Designing an antibody Fv against human PPT2

The target was human lysosomal thioesterase PPT2: SYKPVIVVHGLFDSSYSFRHLLEYINETHPGTVVTVLDLFDGRESLRPLWEQVQGFREAVVPIMAKAPQGVHLICYSQGGLVCRALLSVMDDHNVDSFISLSSPQMGQYGDTDYLKWLFPTSMRSNLYRICYSPWGQEFSICNYWHDPHHDDLYLNASSFLALINGERDHPNATVWRKNFLRVGHLVLIGGPDDGVITPWQSSFFGFYDANETVLEMEEQLVYLRDSFGLKTLLARGAIVRCPMAGISHTAWHSNRTLYETCIEPWLS

The starting Fv, numbered sequentially along each chain, was: VH: QVQLVQSGAEVKKPGSSVKVSCKASGGTFSNYAISWVRQAPGQGLEYLGYIIPEYGTANYNEKFKGRVTITADKSTSTAYMELSSLRSEDTAVYYCARGSKYFDWTPYYMDVWGQGTMVTVSS VL: DVVMTQSPLSLPVTLGQPASISCRSSQSLVHSDGNTYLYWFQQRPGQSPRRLIYKVSNRDSGVPDRFSGSGSGTDFTLKISRVEAEDVGVYYCMQGTRWPPTFGQGTKLEIK

A model of the two together, with the target as the first chain:
């Protein structure tokens, strides 16, 4: 039989968005228990990410307890950051595959319709004024905003991303790294036609330097210092990179070719 | 520098399949996108799809999904495009082109092109 | 799919005179990263396409400086300041911002 699958949605999202993914799993892995967590839906996805991590943690504990052989996580967009934090804070998780579906793992530096809706006069060049304030950090979008031109403000103000990346000192950093390293595989999925995640390479732990040149995962300080375990995971052969063009941000969980190529092989 | 050399011209009957090869030499292959584009006689250019040989990830223009398959062999630095259920409208020159490295992939550069392969579909 | 519309489709030009080719897209080509992925290709008679311009205005290595690209949003232009005999061929614009990449119909440049 197949390990249970837990699905964590993204910003302004709900469990209904994953109906096609559920169909694909049922076709290729019949009998798999799939749970799409129905928490922090719609506007509640704007709550601080640490609050969301706590709520999702409470929801996954009984599922993991019933599956001592392990579980898989499929985590979409903002949900991939929630899941990475879960793996860091849970010393008893039993996750085999952590499948990160077009998630802004190194942050976001792009104008989106959601940002325009929430902050109508903002542009990516000035959003740091809002996001790197205590008030701004109460919104999930700002918890992973990463302005490469204001790195000192990011490092001081980020209440979430700078901490889970080990970019700012934290007493739990060593324990978080140890917990994250318990994952069997880290599957990174994303592509250039996403249209929302900016740079799209954030889904692969790449990000802009100060000149907006994208540096890949192996060039990032957090990788080189192995701050939360990326270098160790890569050395173990536990990181799978699955880039695919031609998929927009809202289509990652409803594209059969993407599922068959990048997700299906990891649902043992 | 890098060159893309394609297989020779083919004449095919309707309903059959054709497989065109594209061999890279003088440069790196596996972590670059290899795209396929066609041009019917006297007509414009039409994008078919791509593959990234390093990861085996391929995707296709929806217009051709179900009929086109793009594959690669990293050991021989060769990409392949196979088009099935051929029709007379598929008569065209088929080109391969090298795109970006996967990590620089945004957008489709197509900076190096093969010489083209004429595929003629006639009864 | 993004529709790319070129004009004119046929462009007879006197040797040494300027030429201008227009390309319009059905949607904005501005990517979320702020770049515009608009390309120009040249196809000389009997040859494979050759890329001339990438990201609206950047000339490829080896492309003469008489070729220039401009535009923004949905409207783009390729200019040749002084047409030479070797410039005969078909010119295509292409967008790479939105899947799938799509080409304009082509503009055939001929010497009068």
């Amino acid at each position: 039989s197949y390990k249970p699958v837990i699905v964590v949605h993204g910003l302004f999202d709900s469990s209904y968005s994953f109906r096609h993914l559920l169909e694909y799993i049922n076709e290729t892995h019949p009998g798999t228990v799939v749970t799409v967590l129905d928490l922090f839906d719609g506007r509640e996805s704007l709550r601080p990410l640490w609050e969301q991590v706590q709520g999702f943690r409470e929801a996954v504990v009984p599922i993991m307890a019933k599956a001592p052989q392990g579980v898989h996580l499929i985590c979409y967009s903002q949900g991939g950051l929630v899941c990475r934090a879960l793996l860091s804070v849970m010393d008893d998780h039993n996750v085999d595959s952590f499948i990160s579906l077009s998630s802004p793992q190194m942050g976001q530096y792009g104008d989106t319709d959601y940002l325009k809706w929430l902050f109508p006069t903002s542009m990516r060049s000035n959003l740091y004024r809002i996001c790197y304030s205590p008030w701004g950090q109460e919104f999930s979008i700002c918890n992973y905003w990463h302005d490469p031109h204001h790195d000192d403000l990011y490092l001081n103000a980020s209440s979430f991303l700078a901490l889970i990346n080990g970019e700012r000192d934290h007493p739990n950093a060593t324990v978080w790294r140890k917990n994250f390293l318990r994952v069997g595989h880290l599957v990174l999925i994303g592509g250039p036609d996403d249209g929302v995640i900016t740079p799209w390479q954030s889904s692969f732990f790449g990000f802009y330097d100060a000149n907006e040149t994208v540096l890949e995962m192996e060039e990032q300080l957090v990788y080189l210092r192995d701050s939360f375990g990326l270098k160790t995971l890569l050395a173990r052969g536990a990181i799978v990179r699955c880039p695919m063009a031609g998929i927009s941000h809202t289509a990652w969980h409803s594209n059969r070719t993407l599922y068959e190529t990048c997700i299906e092989p990891w649902l043992s | 520098q890098v060159q893309l050399v394609q297989s020779g011209a083919e004449v095919k009957k309707p309903g059959s399949s054709v497989k065109v090869s594209c061999k890279a030499s003088g440069g790196t292959f596996s972590n670059y996108a290899i795209s396929w584009v066609r041009q019917a006689p006297g007509q414009g250019l039409e994008y078919l799809g791509y593959i990234i040989p390093e990861y085996g990830t391929a995707n296709y223009n929806e217009k051709f999904k179900g009929r086109v398959t793009i594959t690669a062999d990293k050991s021989t630095s060769t990409a392949y495009m196979e088009l099935s259920s051929l029709r007379s409208e598929d008569t065209a020159v088929y080109y391969c082109a090298r795109g970006s490295k996967y990590f620089d992939w945004t957008p489709y550069y197509m900076d190096v092109w093969g010489q083209g392969t004429m595929v003629t579909v006639s009864s | 799919d993004v529709v790319m519309t070129q004009s004119p489709l046929s462009l007879p030009v006197t040797l040494g005179q300027p030429a201008s080719i227009s390309c319009r897209s059905s949607q904005s080509l501005v990517h979320s990263d702020g770049n515009t992925y608009l390309y120009w290709f040249q196809q000389r008679p009997g040859q494979s396409p050759r890329r001339l311009i990438y990201k609206v205005s950047n000339r490829d290595s080896g492309v003469p400086d008489r070729f220039s690209g401009s535009g923004s949003g949905t409207d783009f232009t390729l200019k040749i300041s002084r047409v030479e005999a070797e410039d005969v061929g078909v010119y295509y614009c292409m967008q790479g911002t939105r899947w799938p990449p799509t080409f304009g119909q082509g503009t055939k440049l001929e010497i009068k």

Every structure and every effect on binding described here was predicted by computation, not measured.

1. The first variant, VH E54I + VL S32E + VL R98Y, was predicted to be very harmful. VL S32 had formed a hydrogen bond with target T198, whereas the other replaced residues had made little or no contact. The variant had no reliable placement on PPT2, so the cause could not be traced. The starting design remained the current lead.

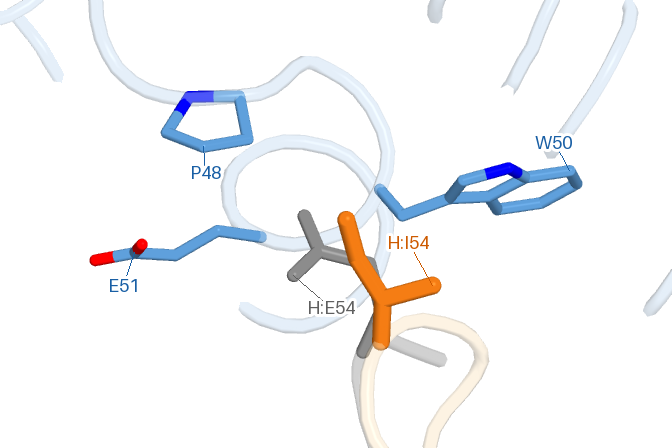
VH E54I near target P48, W50 and E51, with the old binder laid onto the new pose, the old side chain gray, the new one orange and the target blue. Dashes in these pictures mark polar contacts in a single prediction; some don't hold up in repeat predictions, and the text doesn't count them.

2. With VH T57W + VH W105Y + VL S32L, the modelled interface deteriorated sharply. VH T57 had hydrogen-bonded to the backbone of target P243, and VH W105 had rested against target P192 and W200. Removing the small hydroxyl side chains at VH 57 and VL 32 may have been costly, but the new pose was too uncertain to tell.

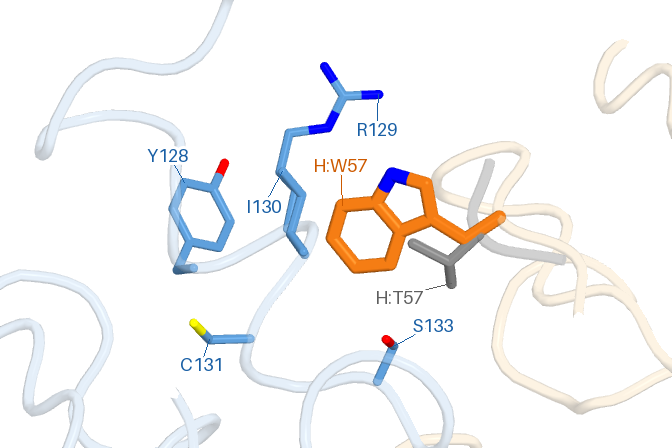
VH T57W near target Y128, R129 and I130, with the old binder overlaid on the new pose.

3. VH E54I + VH N59D + VL R98Y was computed to be strongly unfavorable. VH N59 had hydrogen-bonded to the backbone of target A245, and aspartate lacks asparagine's donor group. Without a trustworthy pose, and with the other swaps shared with variant 1, that explanation stayed a guess.

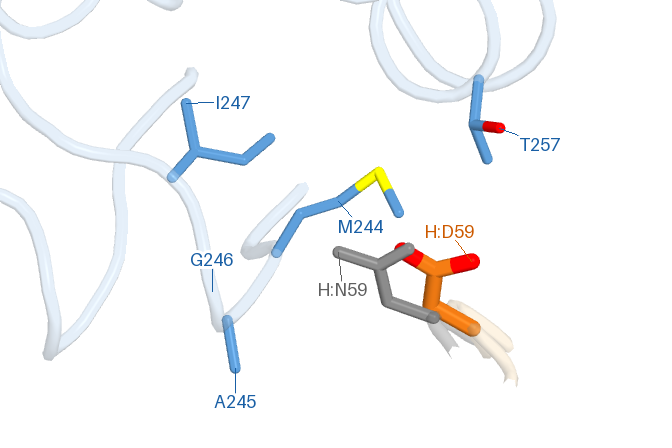
VH N59D with target M244, A245 and G246.

4. VH A33Y + VH K101R + VH Y102W was predicted to stabilize the complex greatly and became the current lead. VH Y102 had touched only target P243, while tryptophan also reached W200, F204 and R241, suggesting that its larger ring suited this partly aromatic surface. The other positions had lacked steady contacts, but now VH Y33 met target A245 and VH R101 formed a salt bridge with target E216. No swap could be credited alone.

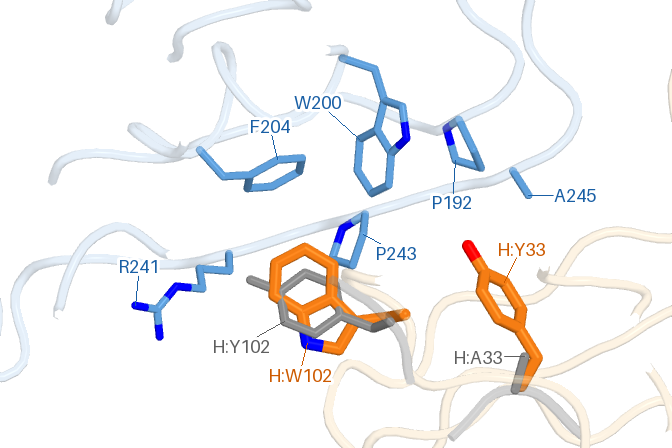
VH Y102W + VH A33Y with target W200, F204, R241, P243 and A245.

5. VH Y50R + VH R101K + VH W105S + VL H31R + VL R98Y was predicted to be slightly helpful and was carried forward. Both new arginines formed salt bridges with target D193, and VL R31 also hydrogen-bonded to the backbone of target P192. In exchange, VH 50 lost its hydrogen bond to target A245 and VH 101 its salt bridge, perhaps explaining the small net gain. VH S105 only grazed PPT2, as the tryptophan had in variant 4, and VL Y98 made no lasting contact.

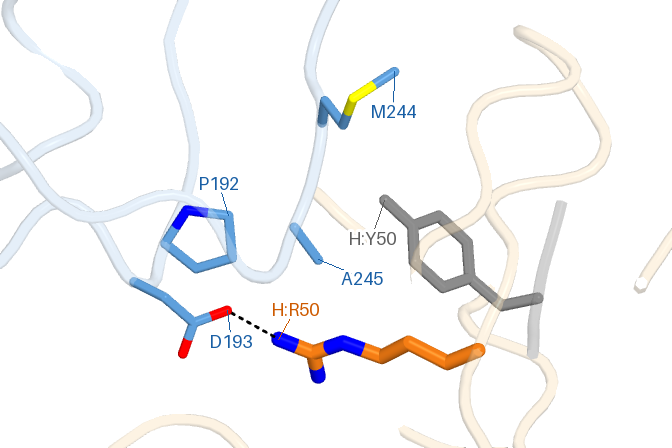
VH Y50R with target P192, D193, M244 and A245.

6. VH N31T + VH N61A + VL S32Y was predicted to destabilize the complex severely. Neither VH residue had steadily contacted PPT2, but VL S32 had sat against target G110 and hydrogen-bonded with D111 and T198. Tyrosine may have been too bulky for that arrangement, although no dependable pose emerged to show it.

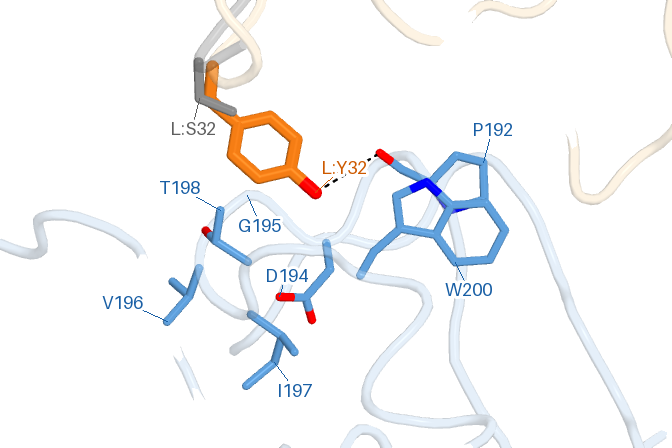
VL S32Y near target P192, G195 and T198, with the old binder superposed on the new pose.

7. The single swap VH T57M was computed to be highly unfavorable. Threonine had lain against target P243 and M244 and hydrogen-bonded to the P243 backbone. Methionine touched target C242 and T261 instead and lost that bond, while VH R50 lost its salt bridge to target D193. This isolated change suggested that the site needed a short side chain with a hydroxyl.

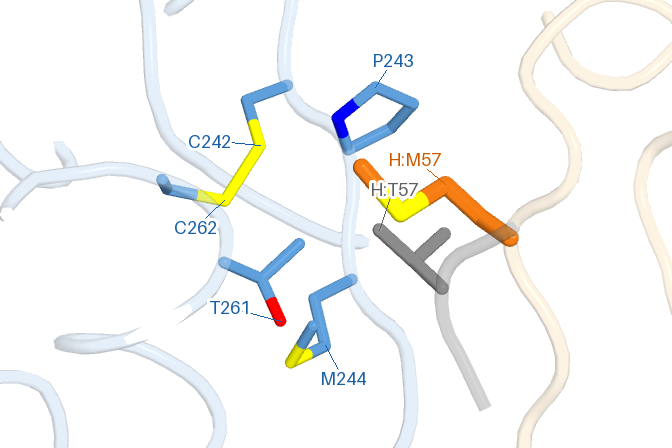
VH T57M with target C242, P243, M244 and T261.

8. The modelled interface deteriorated greatly with VH K101R + VL S32Y. VH R101, like the lysine, found no steady partner. VL Y32 gave up serine's contacts with target G110, D111 and T198 for P192 and G195, and VH R50 again parted from target D193. In these surroundings, the larger ring seemed to shift the fit.

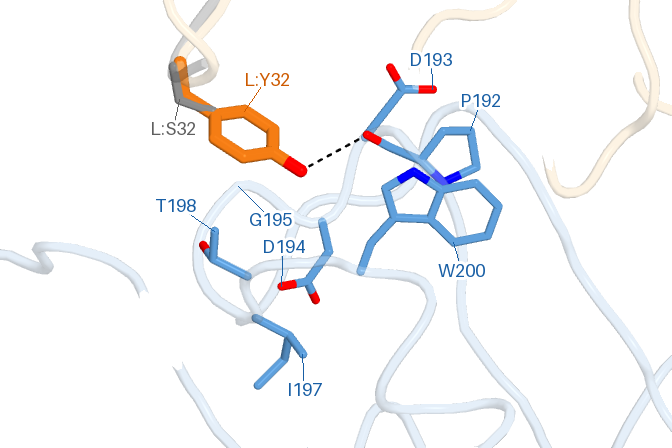
VL S32Y near target P192, D193 and G195, with the old binder laid onto the new pose.

9. With VH R50I + VL V30L + VL S32Y + VL D33T, the modelled interface improved, giving a new current lead. VH I50 gave up the salt bridge but stayed against target A245, and VL Y32 now lay on target G110 and D111. VL T33 lost a backbone hydrogen bond to target R124, while VL 30 still had no steady contact. Elsewhere, VH S105 gained a hydrogen bond to target W200. The accompanying swaps may have let the tyrosine fit, though their roles were not separated.

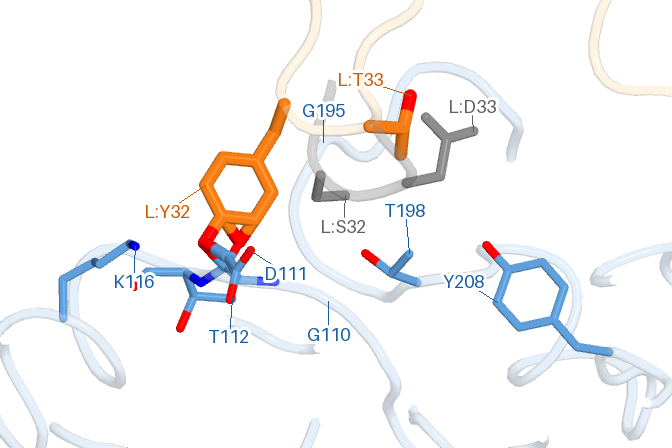
VL S32Y + VL D33T with target G110, D111, T112 and T198.

10. VH Y55Q + VH T57V + VL Y32N was predicted to be harmful. VH Q55 kept contact with target P243 but lost R241. VH V57, shaped like threonine but lacking its hydroxyl, lost the hydrogen bond to target P243, echoing variant 7. VL N32 traded ring packing for hydrogen bonds to target D111 and T198, which apparently did not compensate.

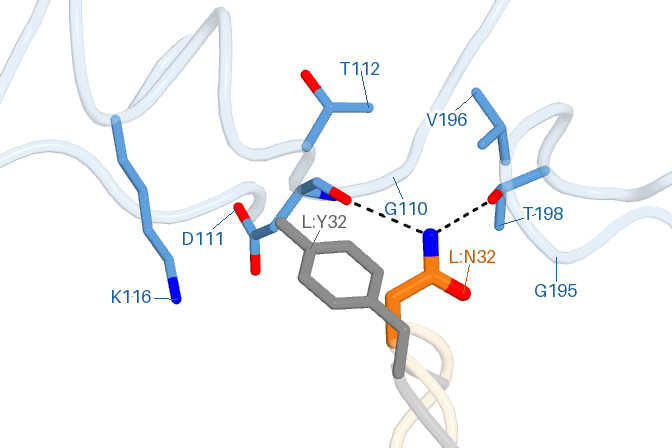
VL Y32N with target G110, D111 and T198.

11. VH N31T + VH A58P + VL L30V was predicted to be harmless but no help, so the current lead stood. VH P58 settled against target T257, which alanine had only brushed, while VH 31 and VL 30 still lacked steady contacts. VH N59 gained target M244 as VH T57 lost C242, changes that may have cancelled out.

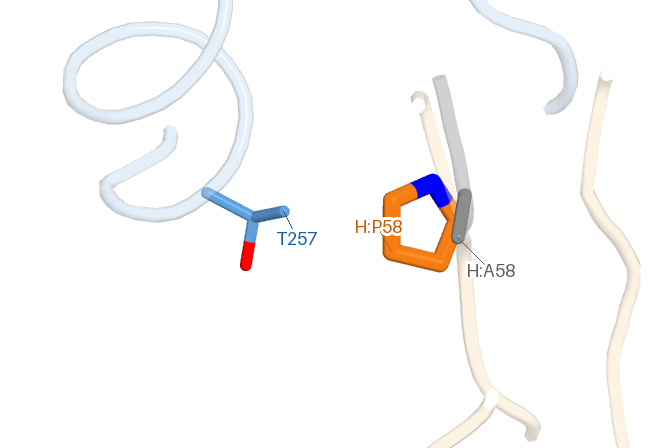
VH A58P beside target T257.

12. VH F103I + VL R31F was computed to be roughly neutral and was not kept. VH I103 lost contact with target V214 and L215 but retained E216 and its backbone hydrogen bond to Q201. VL F31 replaced arginine's salt bridge and hydrogen bond with packing against target D193 and G195. A positive charge there therefore seemed dispensable.

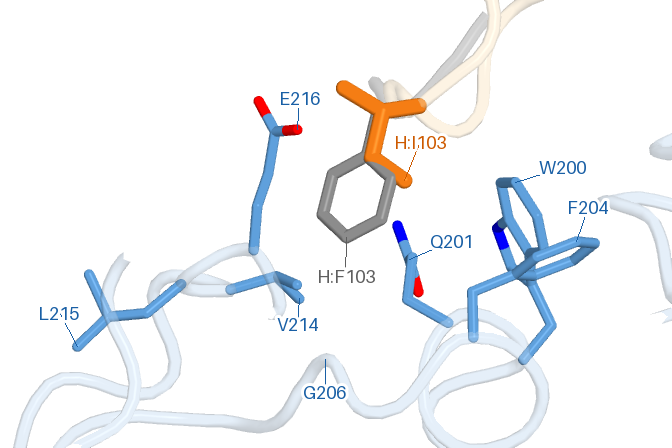
VH F103I with target Q201, V214, L215 and E216.

13. VH N31T + VH I52L + VL L30V was predicted to destabilize the complex slightly. VH L52 touched target P243 as isoleucine had, but VH W102 lost target W200 and VH F103 lost target L215. Since the other swaps had been tolerated in variant 11, leucine's different branching was the likelier cause.

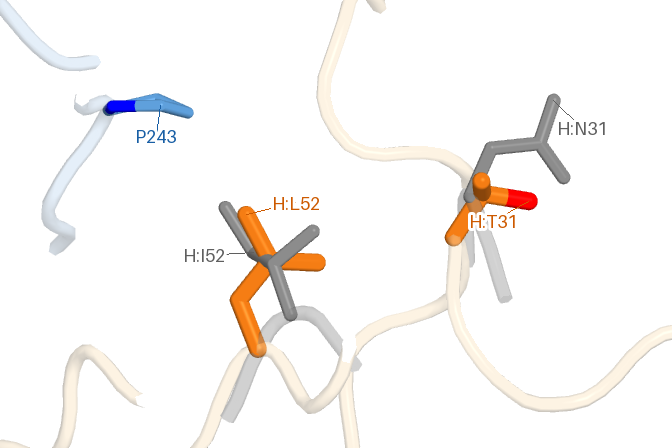
VH I52L + VH N31T with target P243.

14. VH N31T + VH I50F + VL L30V was computed to be very unfavorable. VH I50 had rested on target A245, and the variant found no convincing pose. Comparison with variant 11 pointed to the phenylalanine. Size alone could not explain it, however, because tyrosine and arginine had both fitted there in earlier designs.

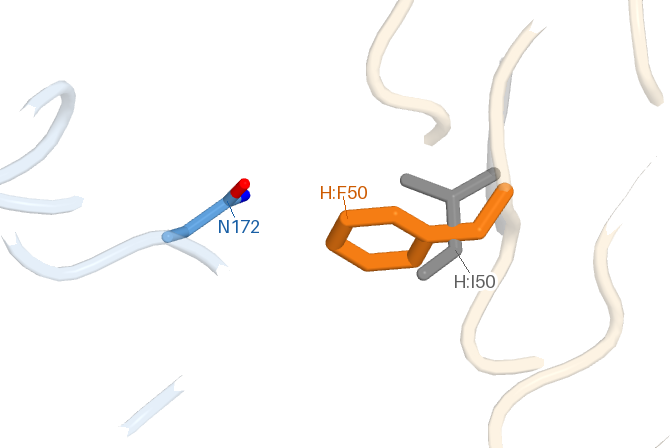
VH I50F near target N172, with the old binder overlaid on the new pose.

The best design was variant 9, predicted to be far more favorable than the start. It carried VH A33Y + Y50I + Y102W + W105S and VL V30L + H31R + S32Y + D33T + R98Y.

Its sequence was: VH: QVQLVQSGAEVKKPGSSVKVSCKASGGTFSNYYISWVRQAPGQGLEYLGIIIPEYGTANYNEKFKGRVTITADKSTSTAYMELSSLRSEDTAVYYCARGSKWFDSTPYYMDVWGQGTMVTVSS VL: DVVMTQSPLSLPVTLGQPASISCRSSQSLLRYTGNTYLYWFQQRPGQSPRRLIYKVSNRDSGVPDRFSGSGSGTDFTLKISRVEAEDVGVYYCMQGTYWPPTFGQGTKLEIK

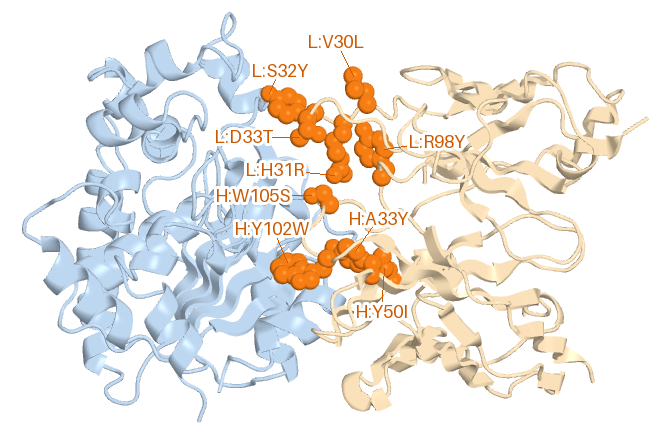
The final complex, with PPT2 pale blue, the binder pale orange and side chains that differ from the start as orange spheres.

Overall, the predictions favored a binder that covered target R241 to A245 with nonpolar and aromatic side chains (VH Y33, I50, I52 and Y55) and hydrogen-bonded to its backbone through short polar ones (VH T57 and N59). They favored designs with a large ring at VH 102 against target W200 and F204, and a hydrophobic residue at VH 103, its backbone bonded to target Q201. Target D193 was met by the hydroxyl-bearing VH Y108 and by arginine or phenylalanine at VL 31. Tyrosine at VL 32 suited target G110 and D111 only alongside the other swaps of variant 9. The clearest thing to avoid was replacing VH T57, and weaker evidence argued against phenylalanine at VH 50, aspartate at VH 59 and, mildly, leucine at VH 52.